The target is the flagellar FliJ protein from Dethiobacter.

Target sequence: MYSFPLQKVLDYRKNREDEEQRRLSQAAREAEDARAALVSLRDDLFKLQEDVLLCQSGQIDVQRALLTCDYTVLLAGRIKEGEQTAARSEDRLREQLLLTEKSWQERKVMDTLREKGEARFLYRLNQAEQRENDEMARFICQQRKRQD

Starting minibinder sequence: MSEEELEEVLEELREYLKEAHPYLKKLRKLLRDEDADSDEIFETAIEFAAAFYEWVEVVQEAKEELE

Backbone model:
Amino acid sequence: MYSFPLQKVLDYRKNREDEEQRRLSQAAREAEDARAALVSLRDDLFKLQEDVLLCQSGQIDVQRALLTCDYTVLLAGRIKEGEQTAARSEDRLREQLLLTEKSWQERKVMDTLREKGEARFLYRLNQAEQRENDEMARFICQQRKRQD
Amino acid sequence: MSEEELEEVLEELREYLKEAHPYLKKLRKLLRDEDADSDEIFETAIEFAAAFYEWVEVVQEAKEELE
């Protein structure tokens, strides 16, 4: 059975890769949520402006008009803040992608070394078995000559 | 208040409302544009709110005069 001398390093790198993949998934979800929230805010403000158009027809409701003005400014401010949040979360996602790719590469190097070491071990084991079989065949052949 | 005075107030209300319309139209256009600058959306919303608030003030004054 092949025992890889750097197995503990490989195990550590596998654990790091798993952690970085979990962090990548969370960063992706956060960026998606931030972008979805921004889309929702823009939709809310667009729909609010339809209420303004309705205020222009029929009986004028001053209190509703004042609330609409205030809410318009509030939503526009939230959109501005939301854009900043989305940009930051997208930057964090980009950074996490690089970290996750690096962890995959580092683990892959160790996997490759293990695979090469295992292949060399199995080759040498097969060679030793071939030599033992050849020696046994030669011994048997020598025994048969003596009996003649 | 005479019918002539009432008609003048109503005409003034229409003029103030017309000043808010370009900002409302611009804001709705910006909100449908995925590439629109959020700072421009905010500034346009401020301009709209300022113009629309002036219209509300004229409406308030007109209501007080009708009493």

All structures and outcomes here are computed predictions, not laboratory measurements.

## Mutant 1

Does H21N+Y53R reduce the binder's predicted affinity for the target?

Result: No, it raises it, and this mutant becomes the incumbent, the design on which further edits are made. On the binder's second helix, Tyr53 rests against target Leu66. Arg53 keeps that contact, reaches target Cys69 and forms a salt bridge with target Asp70. On the first helix, Asn21 preserves the hydrogen bond from His21 to target Gln56, with less packing. The new charge pair is a plausible source of the gain, though the edits are not tested separately.

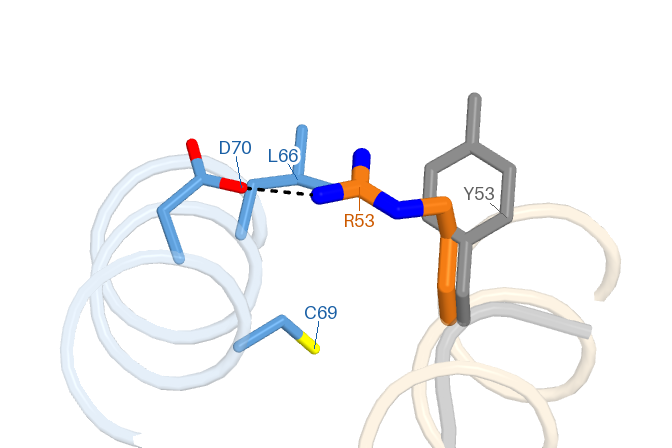
Y53R beside target Leu66, Cys69 and Asp70, with the old side chain gray, the new one orange and target residues blue. These views use one predicted model apiece and draw its polar contacts as dashes; a bond that most other predictions lack is treated as absent in the text.

## Mutant 2

How does I41Q+F52W compare with the incumbent in predicted affinity?

Result: It falls far short and is discarded. In the incumbent's second helix, Phe52 sits against target Val52, Ala65 and Cys69, while Ile41 only grazes target Arg42, Leu45 and Ala76. The mutant cannot be placed reliably, so its contacts are unknown. Tryptophan may be too large for the site, or glutamine too polar for its surroundings.

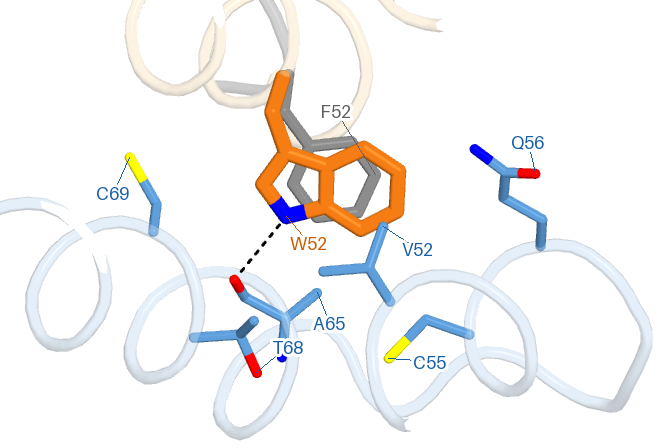
F52W with target Val52, Cys55, Ala65 and Cys69.

## Mutant 3

Predicted gain, loss or no change from L31S+V59F?

Result: Essentially no change, so the incumbent stays. Replacing Leu31 with serine on the binder's first helix gives up target Arg42 but retains target Leu45 and Phe46. On the second helix, Phe59 meets target Val62, whereas Val59 meets target Ile60. New contacts from binder Ser38 to target Lys80 and binder Ala45 to target Thr72 may offset what is lost.

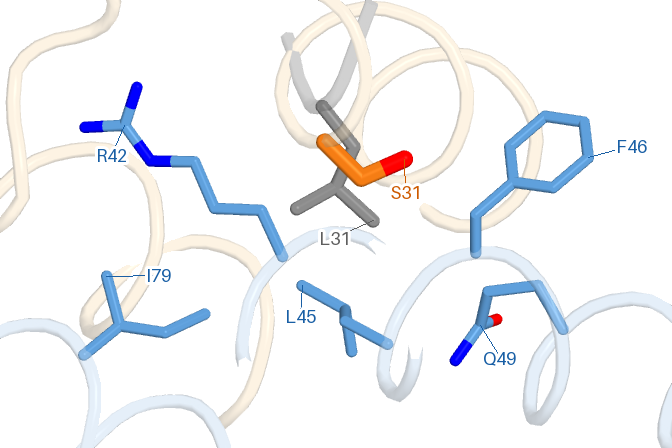
L31S with target Arg42, Leu45 and Phe46.

## Mutant 4

A quick check on L17V+L27K: is the prediction a gain, a loss or a wash?

Result: A large loss, and neither edit is kept. On the incumbent's first helix, Leu17 leans on target Gln56, and Leu27 lies just within reach of target Gln49 and Thr72. No trustworthy complex emerges for the mutant. One possibility is that lysine puts a charge where the binder needs a nonpolar side chain, but the shorter valine could also contribute.

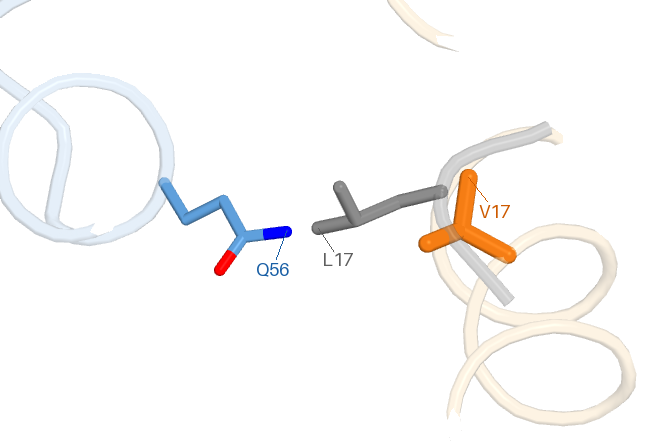
L17V, laid onto the incumbent's pose, near target Gln56.

## Mutant 5

What does L24W+K63Q do to predicted affinity for the target?

Result: It raises it, and both edits are carried forward. Like the leucine it replaces, Trp24 on the binder's first helix lies against target Gln49, Val52 and Leu53, but its ring NH also donates a hydrogen bond to the backbone of Gln49. Binder Phe42 picks up target Lys80 as well. Binder position 63 only brushes target Ile60 and Val62 with either side chain, so the tryptophan seems the likelier contributor.

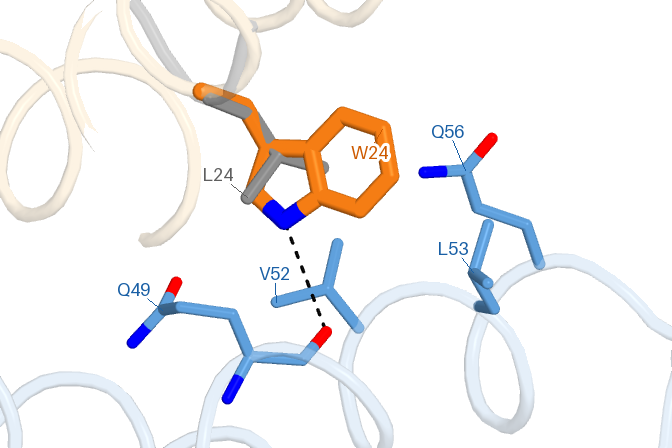
L24W with target Gln49, Val52 and Leu53.

## Mutant 6

Does R28L+V56A weaken the modelled interaction between binder and target?

Result: No, it is predicted to tighten, making this the incumbent. Binder Leu28 keeps the arginine's contacts with target Phe46 and Gln49 but forfeits a salt bridge to target Glu50. Binder Val56 touches target Val62, Ala65 and Leu66, whereas Ala56 touches only Leu66.

Contacts shift elsewhere too. Binder Trp24 gains target Leu48 but loses its hydrogen bond, binder Leu27 moves from target Gln49 to Leu45, and target Gln56 trades binder Leu17 for Phe52. Smaller side chains may let the helices settle more comfortably, though the direct contacts alone do not explain the gain.

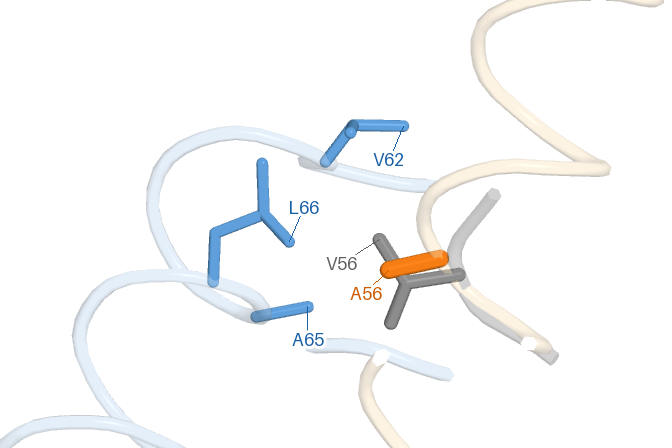
V56A with target Val62, Ala65 and Leu66.

## Mutant 7

Is D39T+Q60H expected to reduce the binder's affinity?

Result: No, predicted affinity stays about the same, and the incumbent stands. Near the start of the binder's second helix, Thr39 cannot reproduce the salt bridge from Asp39 to target Lys80. Toward the other end, His60 touches target Val62 just as Gln60 does. Contacts with target Glu83 and Val73 also lapse, so the interface appears to tolerate some loosening here.

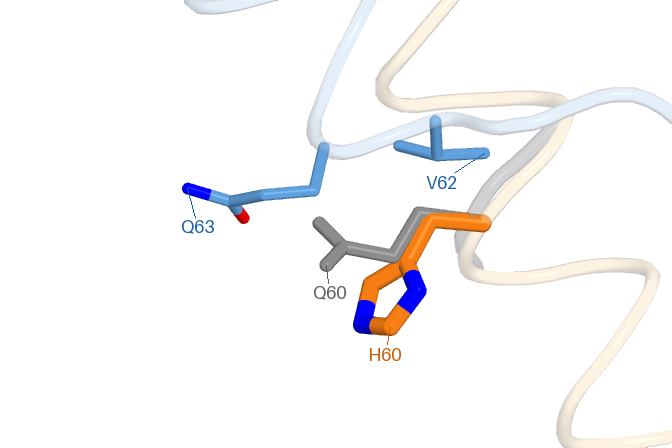
Q60H with target Val62 and Gln63.

## Mutant 8

Where does L28F+R32L+A45E stand against the incumbent in computed affinity?

Result: Far below it, so the edits are dropped. In the incumbent, Leu28 and Arg32 both rest on target Phe46, and Ala45 faces target Thr72, Val73 and Ala76 with little contact. The mutant has no dependable bound arrangement. Forcing a charged glutamate against that uncharged patch could be costly, but the two first-helix edits cannot be cleared of blame.

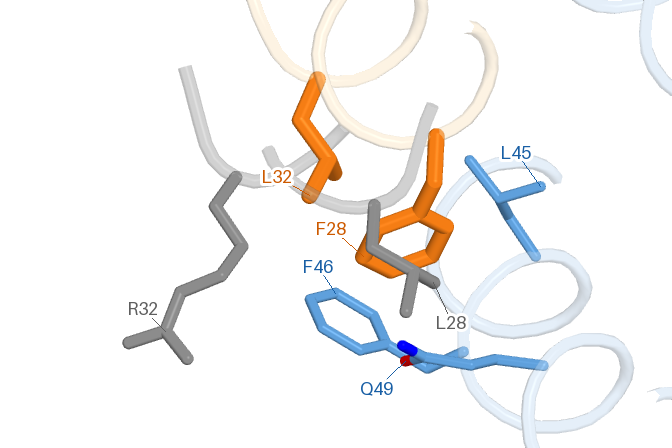
L28F+R32L with target Leu45, Phe46 and Gln49.

## Mutant 9

Gain, loss or no change in predicted binding from I41W+A56M?

Result: A large loss, and the incumbent remains. Both edits add bulk to the binder's second helix, where Ile41 skims target Arg42, Leu45 and Ala76, and Ala56 meets target Leu66. The mutant's placement is too uncertain to read contacts from. Crowding at either position is a reasonable guess, and both mutants that replace binder Ile41 have now fared badly.

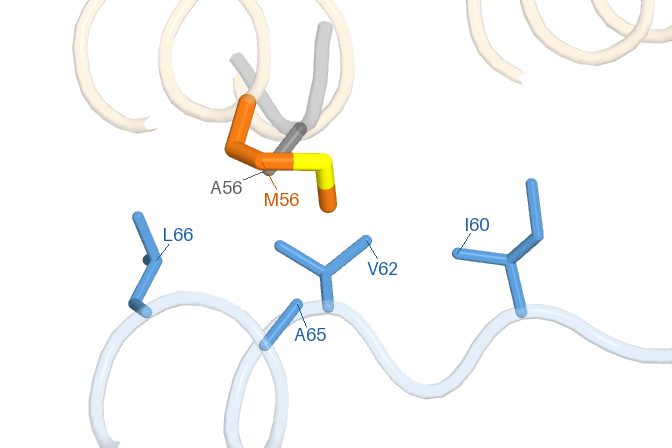
A56M with target Ile60, Val62, Ala65 and Leu66.

## Mutant 10

Is S38R+F48S a predicted gain, a loss or a wash?

Result: A large loss, and it is set aside. Binder Arg38 adds a salt bridge to target Glu83, which Ser38 merely touches. Meanwhile, binder Phe48 packs against target Val52, whereas Ser48 makes only faint contact with target Gln49. Binder Trp24, Leu27 and Phe52 also lose contacts, although binder Arg14 gains target Gln56 and Ile60. The new contacts probably cannot pay for removing an aromatic ring from the middle of the interface.

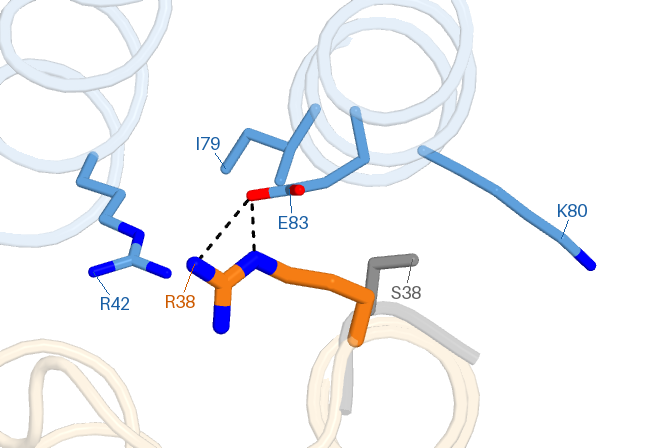
S38R with target Ile79, Lys80 and Glu83.

## Mutant 11

What effect does E34W+A49G have on expected affinity?

Result: It reduces it, and the incumbent is retained. In the binder's loop, Glu34 hardly reaches target Arg42, while Trp34 spreads over target Leu38, Val39 and Arg42. On the second helix, Gly49 loses most of the alanine's contact with target Cys69, and binder Arg53 shifts from that cysteine to target Leu66. Glycine may leave a gap and destabilize the helix, although a cost from the loop edit is also possible.

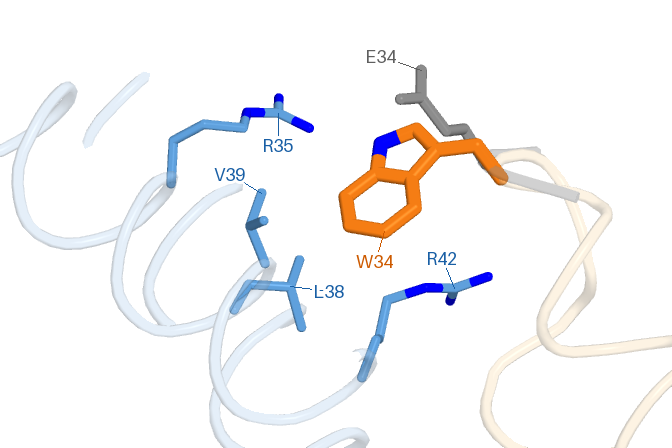
E34W with target Leu38, Val39 and Arg42.

## Mutant 12

Does P22A+F42L+E57L weaken the predicted interaction?

Result: No, the modelled interaction tightens, and this mutant takes over as incumbent. Binder Leu57 packs against target Leu66, a nonpolar side chain that Glu57 scarcely reaches. Binder Leu42 keeps target Ala76 but gives up the phenylalanine's contacts with target Gly77 and Lys80. Binder position 22 has no consistent target contact before or after, though removing proline may steady the first helix.

Binder Leu17 and Asn21 regain target Gln56 and binder Phe48 gains target Thr72, while the loop loses a backbone hydrogen bond to target Arg42. No single edit can be given the credit.

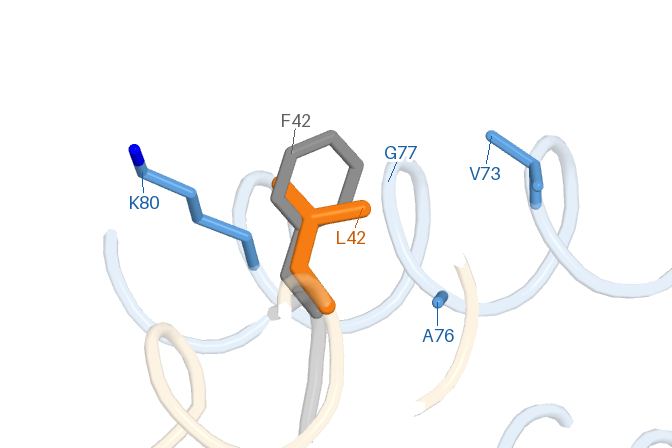
F42L with target Ala76, Gly77 and Lys80.

## Mutant 13

Does A45L+I46L+Q60R lower the binder's computed affinity?

Result: Yes, it lowers it, and the edits are not kept. Unlike the small alanine, binder Leu45 presses on target Leu45, Thr72 and Ala76. Binder position 46 switches from target Val73 to Ala76, and position 60 stays on target Val62. Other contacts rearrange: binder Leu42 gains target Ile79 and Lys80, but binder Leu27 loses target Leu45 and binder Asp39 loses its salt bridge. Extra bulk at binder position 45 may be nudging its neighbors out of place.

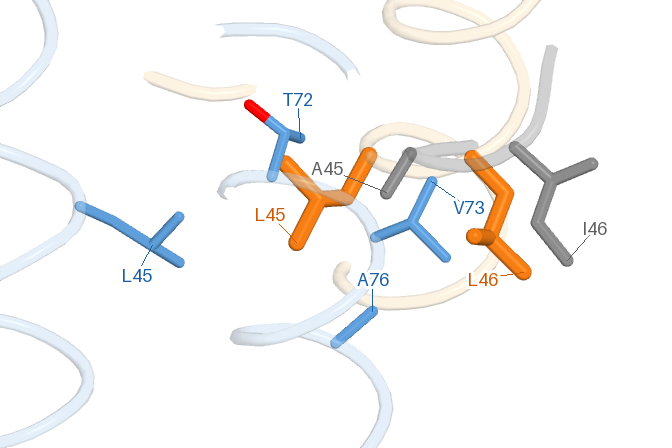
A45L+I46L with target Leu45, Thr72, Val73 and Ala76.

## Mutant 14

How does the predicted affinity of L17R+A56G+V59I compare with the incumbent's?

Result: It matches closely, so the incumbent holds. Binder Arg17 keeps the leucine's packing on target Gln56 and adds a hydrogen bond to it. Binder Ile59 covers target Ile60 and Val62 as valine does. Binder Gly56 loses the alanine's contact with target Leu66, and binder Leu57 and Gln60 also lose their packing. Small gains and losses may cancel.

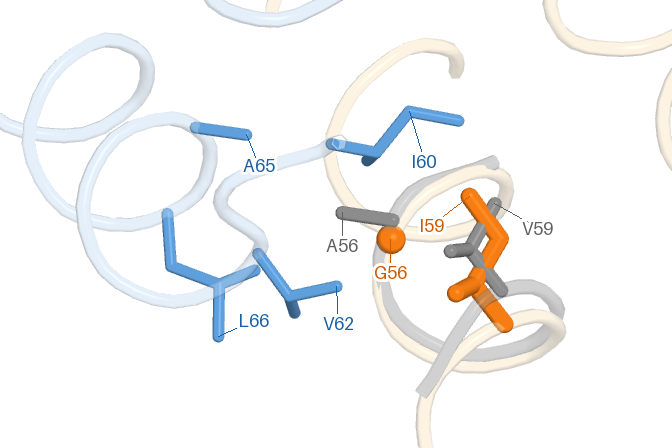
V59I+A56G with target Ile60, Val62, Ala65 and Leu66.

## Mutant 15

Does the prediction for F52G+R53M show gain, loss or no change?

Result: Loss, leaving the incumbent in place. Binder Phe52 spans target Cys55, Gln56, Ala65 and Cys69, whereas glycine retains only a trace of contact with Cys69. Binder Met53 still lies along target Leu66 and Cys69 but has no charge to pair with target Asp70. Either the missing ring or the missing salt bridge could account for the decline.

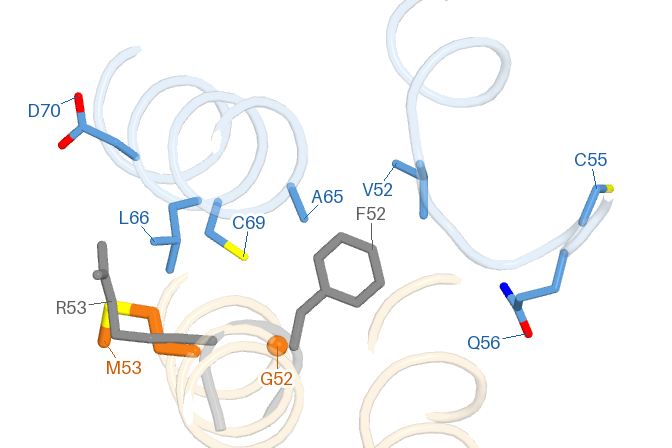
F52G+R53M with target Cys55, Gln56, Ala65, Leu66, Cys69 and Asp70.

## Mutant 16

A quick check on A36V+A45E: gain, loss or wash in modelled binding?

Result: A large loss, and both edits are rejected. In the binder's loop, Val36 loses the alanine's marginal contact with target Arg42. Binder Glu45 reaches further than alanine, meeting target Leu45, Thr72 and Ala76 and hydrogen bonding to the backbone of Ala76. Binder Ser38, Ile46 and Phe48 all lose contacts. Burying a carboxylate without a positive partner is the likely cost, consistent with mutant 8.

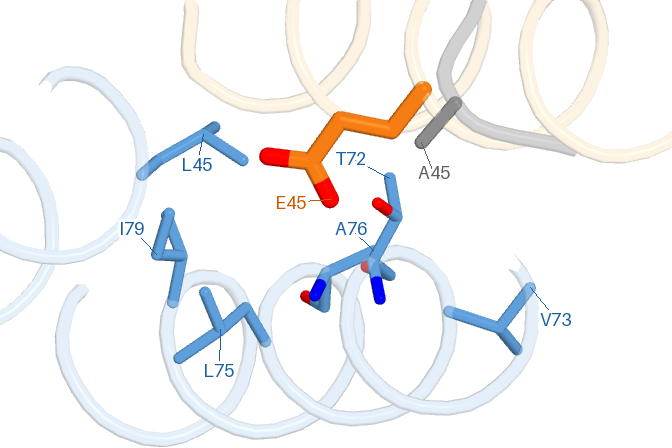
A45E with target Leu45, Thr72 and Ala76.

## Mutant 17

What does R32K+A45L+F52Y do to predicted affinity?

Result: It reduces it sharply, so the incumbent is unchanged. Binder Lys32 rests on target Phe46 as arginine does. Binder Tyr52 keeps much of the phenylalanine's packing and hydrogen bonds to the backbone of target Val52, but loses target Cys55. Binder Leu45 again pushes against target Leu45, Thr72 and Ala76, and the same contacts vanish elsewhere as in mutant 13. That repetition suggests crowding, and the tyrosine's hydroxyl may add to the cost.

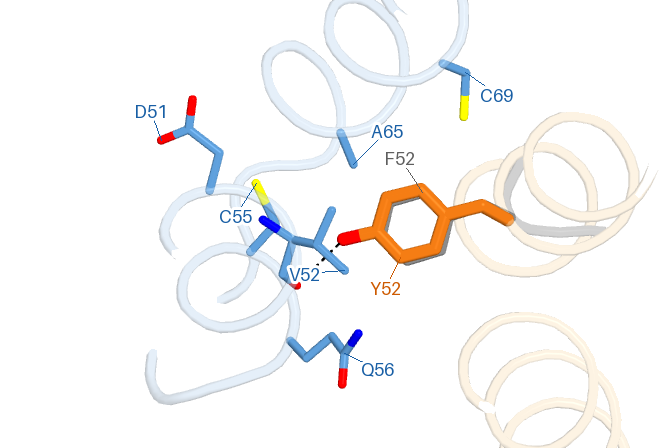
F52Y with target Val52, Cys55, Gln56, Ala65 and Cys69.

## Mutant 18

Does R53K+A56G weaken the computed interaction?

Result: No, it is essentially unaffected, and the incumbent is kept. Binder Lys53 reproduces the arginine's packing on target Leu66 and Cys69 and its salt bridge to target Asp70, suggesting that either long, positive side chain will serve. Binder Gly56 loses target Leu66 and binder Val59 loses target Ile60, with little apparent cost.

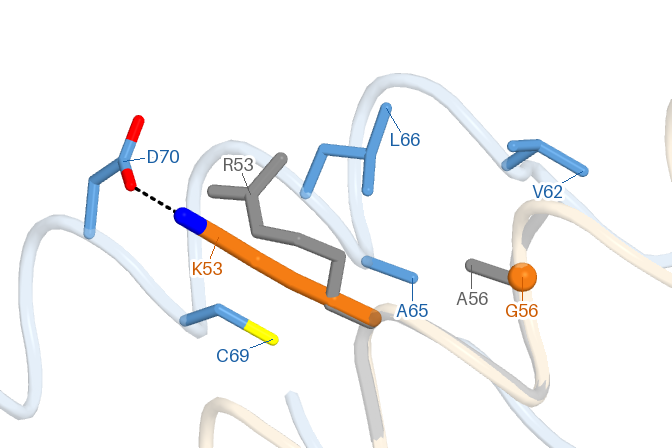
R53K+A56G with target Val62, Leu66, Cys69 and Asp70.

## Mutant 19

Does F52W+R53W+A56P reduce the binder's predicted affinity?

Result: Yes, greatly, and none of the edits is adopted. Binder Trp52 keeps the phenylalanine's partners, adding target Val52 and a hydrogen bond to the backbone of target Ala65. Binder Trp53, however, loses the salt bridge to target Asp70 and only glances off target Leu66. Binder Pro56 adds target Val62 to the alanine's contact with Leu66, but lacks the backbone NH a helix relies on. Helix strain, lost charge pairing and crowding could each contribute.

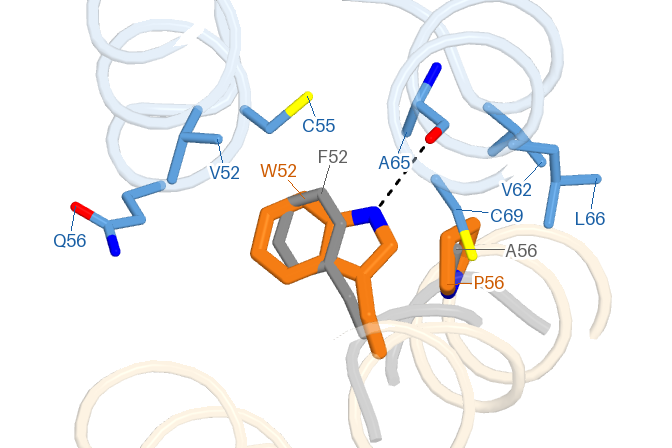
F52W+A56P with target Val52, Val62, Ala65, Leu66 and Cys69.

## The overall best design

Mutant 12 is the best design, with predicted binding far better than that of the start. It carries H21N+P22A+L24W+R28L+F42L+Y53R+V56A+E57L+K63Q.

Final sequence: MSEEELEEVLEELREYLKEANAYWKKLLKLLRDEDADSDEILETAIEFAAAFREWALVVQEAQEELE

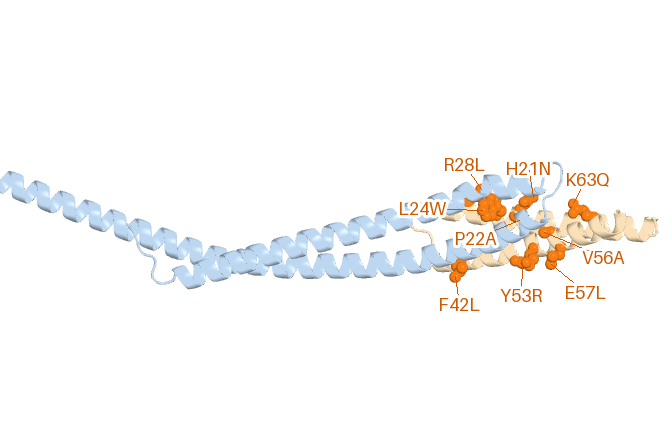
The whole final complex, with the target pale blue, the binder pale orange and side chains that differ from the start as orange spheres.

## What this target wants

The predictions favor a largely nonpolar face across both binder helices, though each preference is inferred from edits made in groups. Binder Trp24 and Phe48 cover the area around target Val52, and binder Phe52 fits among target Cys55, Gln56, Ala65 and Cys69. Binder leucines 27, 28 and 31 cover the patch at target Leu45 and Phe46, while binder Leu57 and Val59 meet target Leu66, Ile60 and Val62. The favored polar partners are arginine or lysine at binder position 53 for target Asp70, and a hydrogen-bonding side chain at binder position 21 for target Gln56.

Elsewhere on the binder, the predictions favor small residues: alanine at 45 and 49, and alanine or glycine at 56. They disfavor designs that put bulk or charge at 45, remove the ring at 48, replace Phe52 or Ile41, or place lysine at 27. New contacts at the rim do not appear to make up for a disturbed center.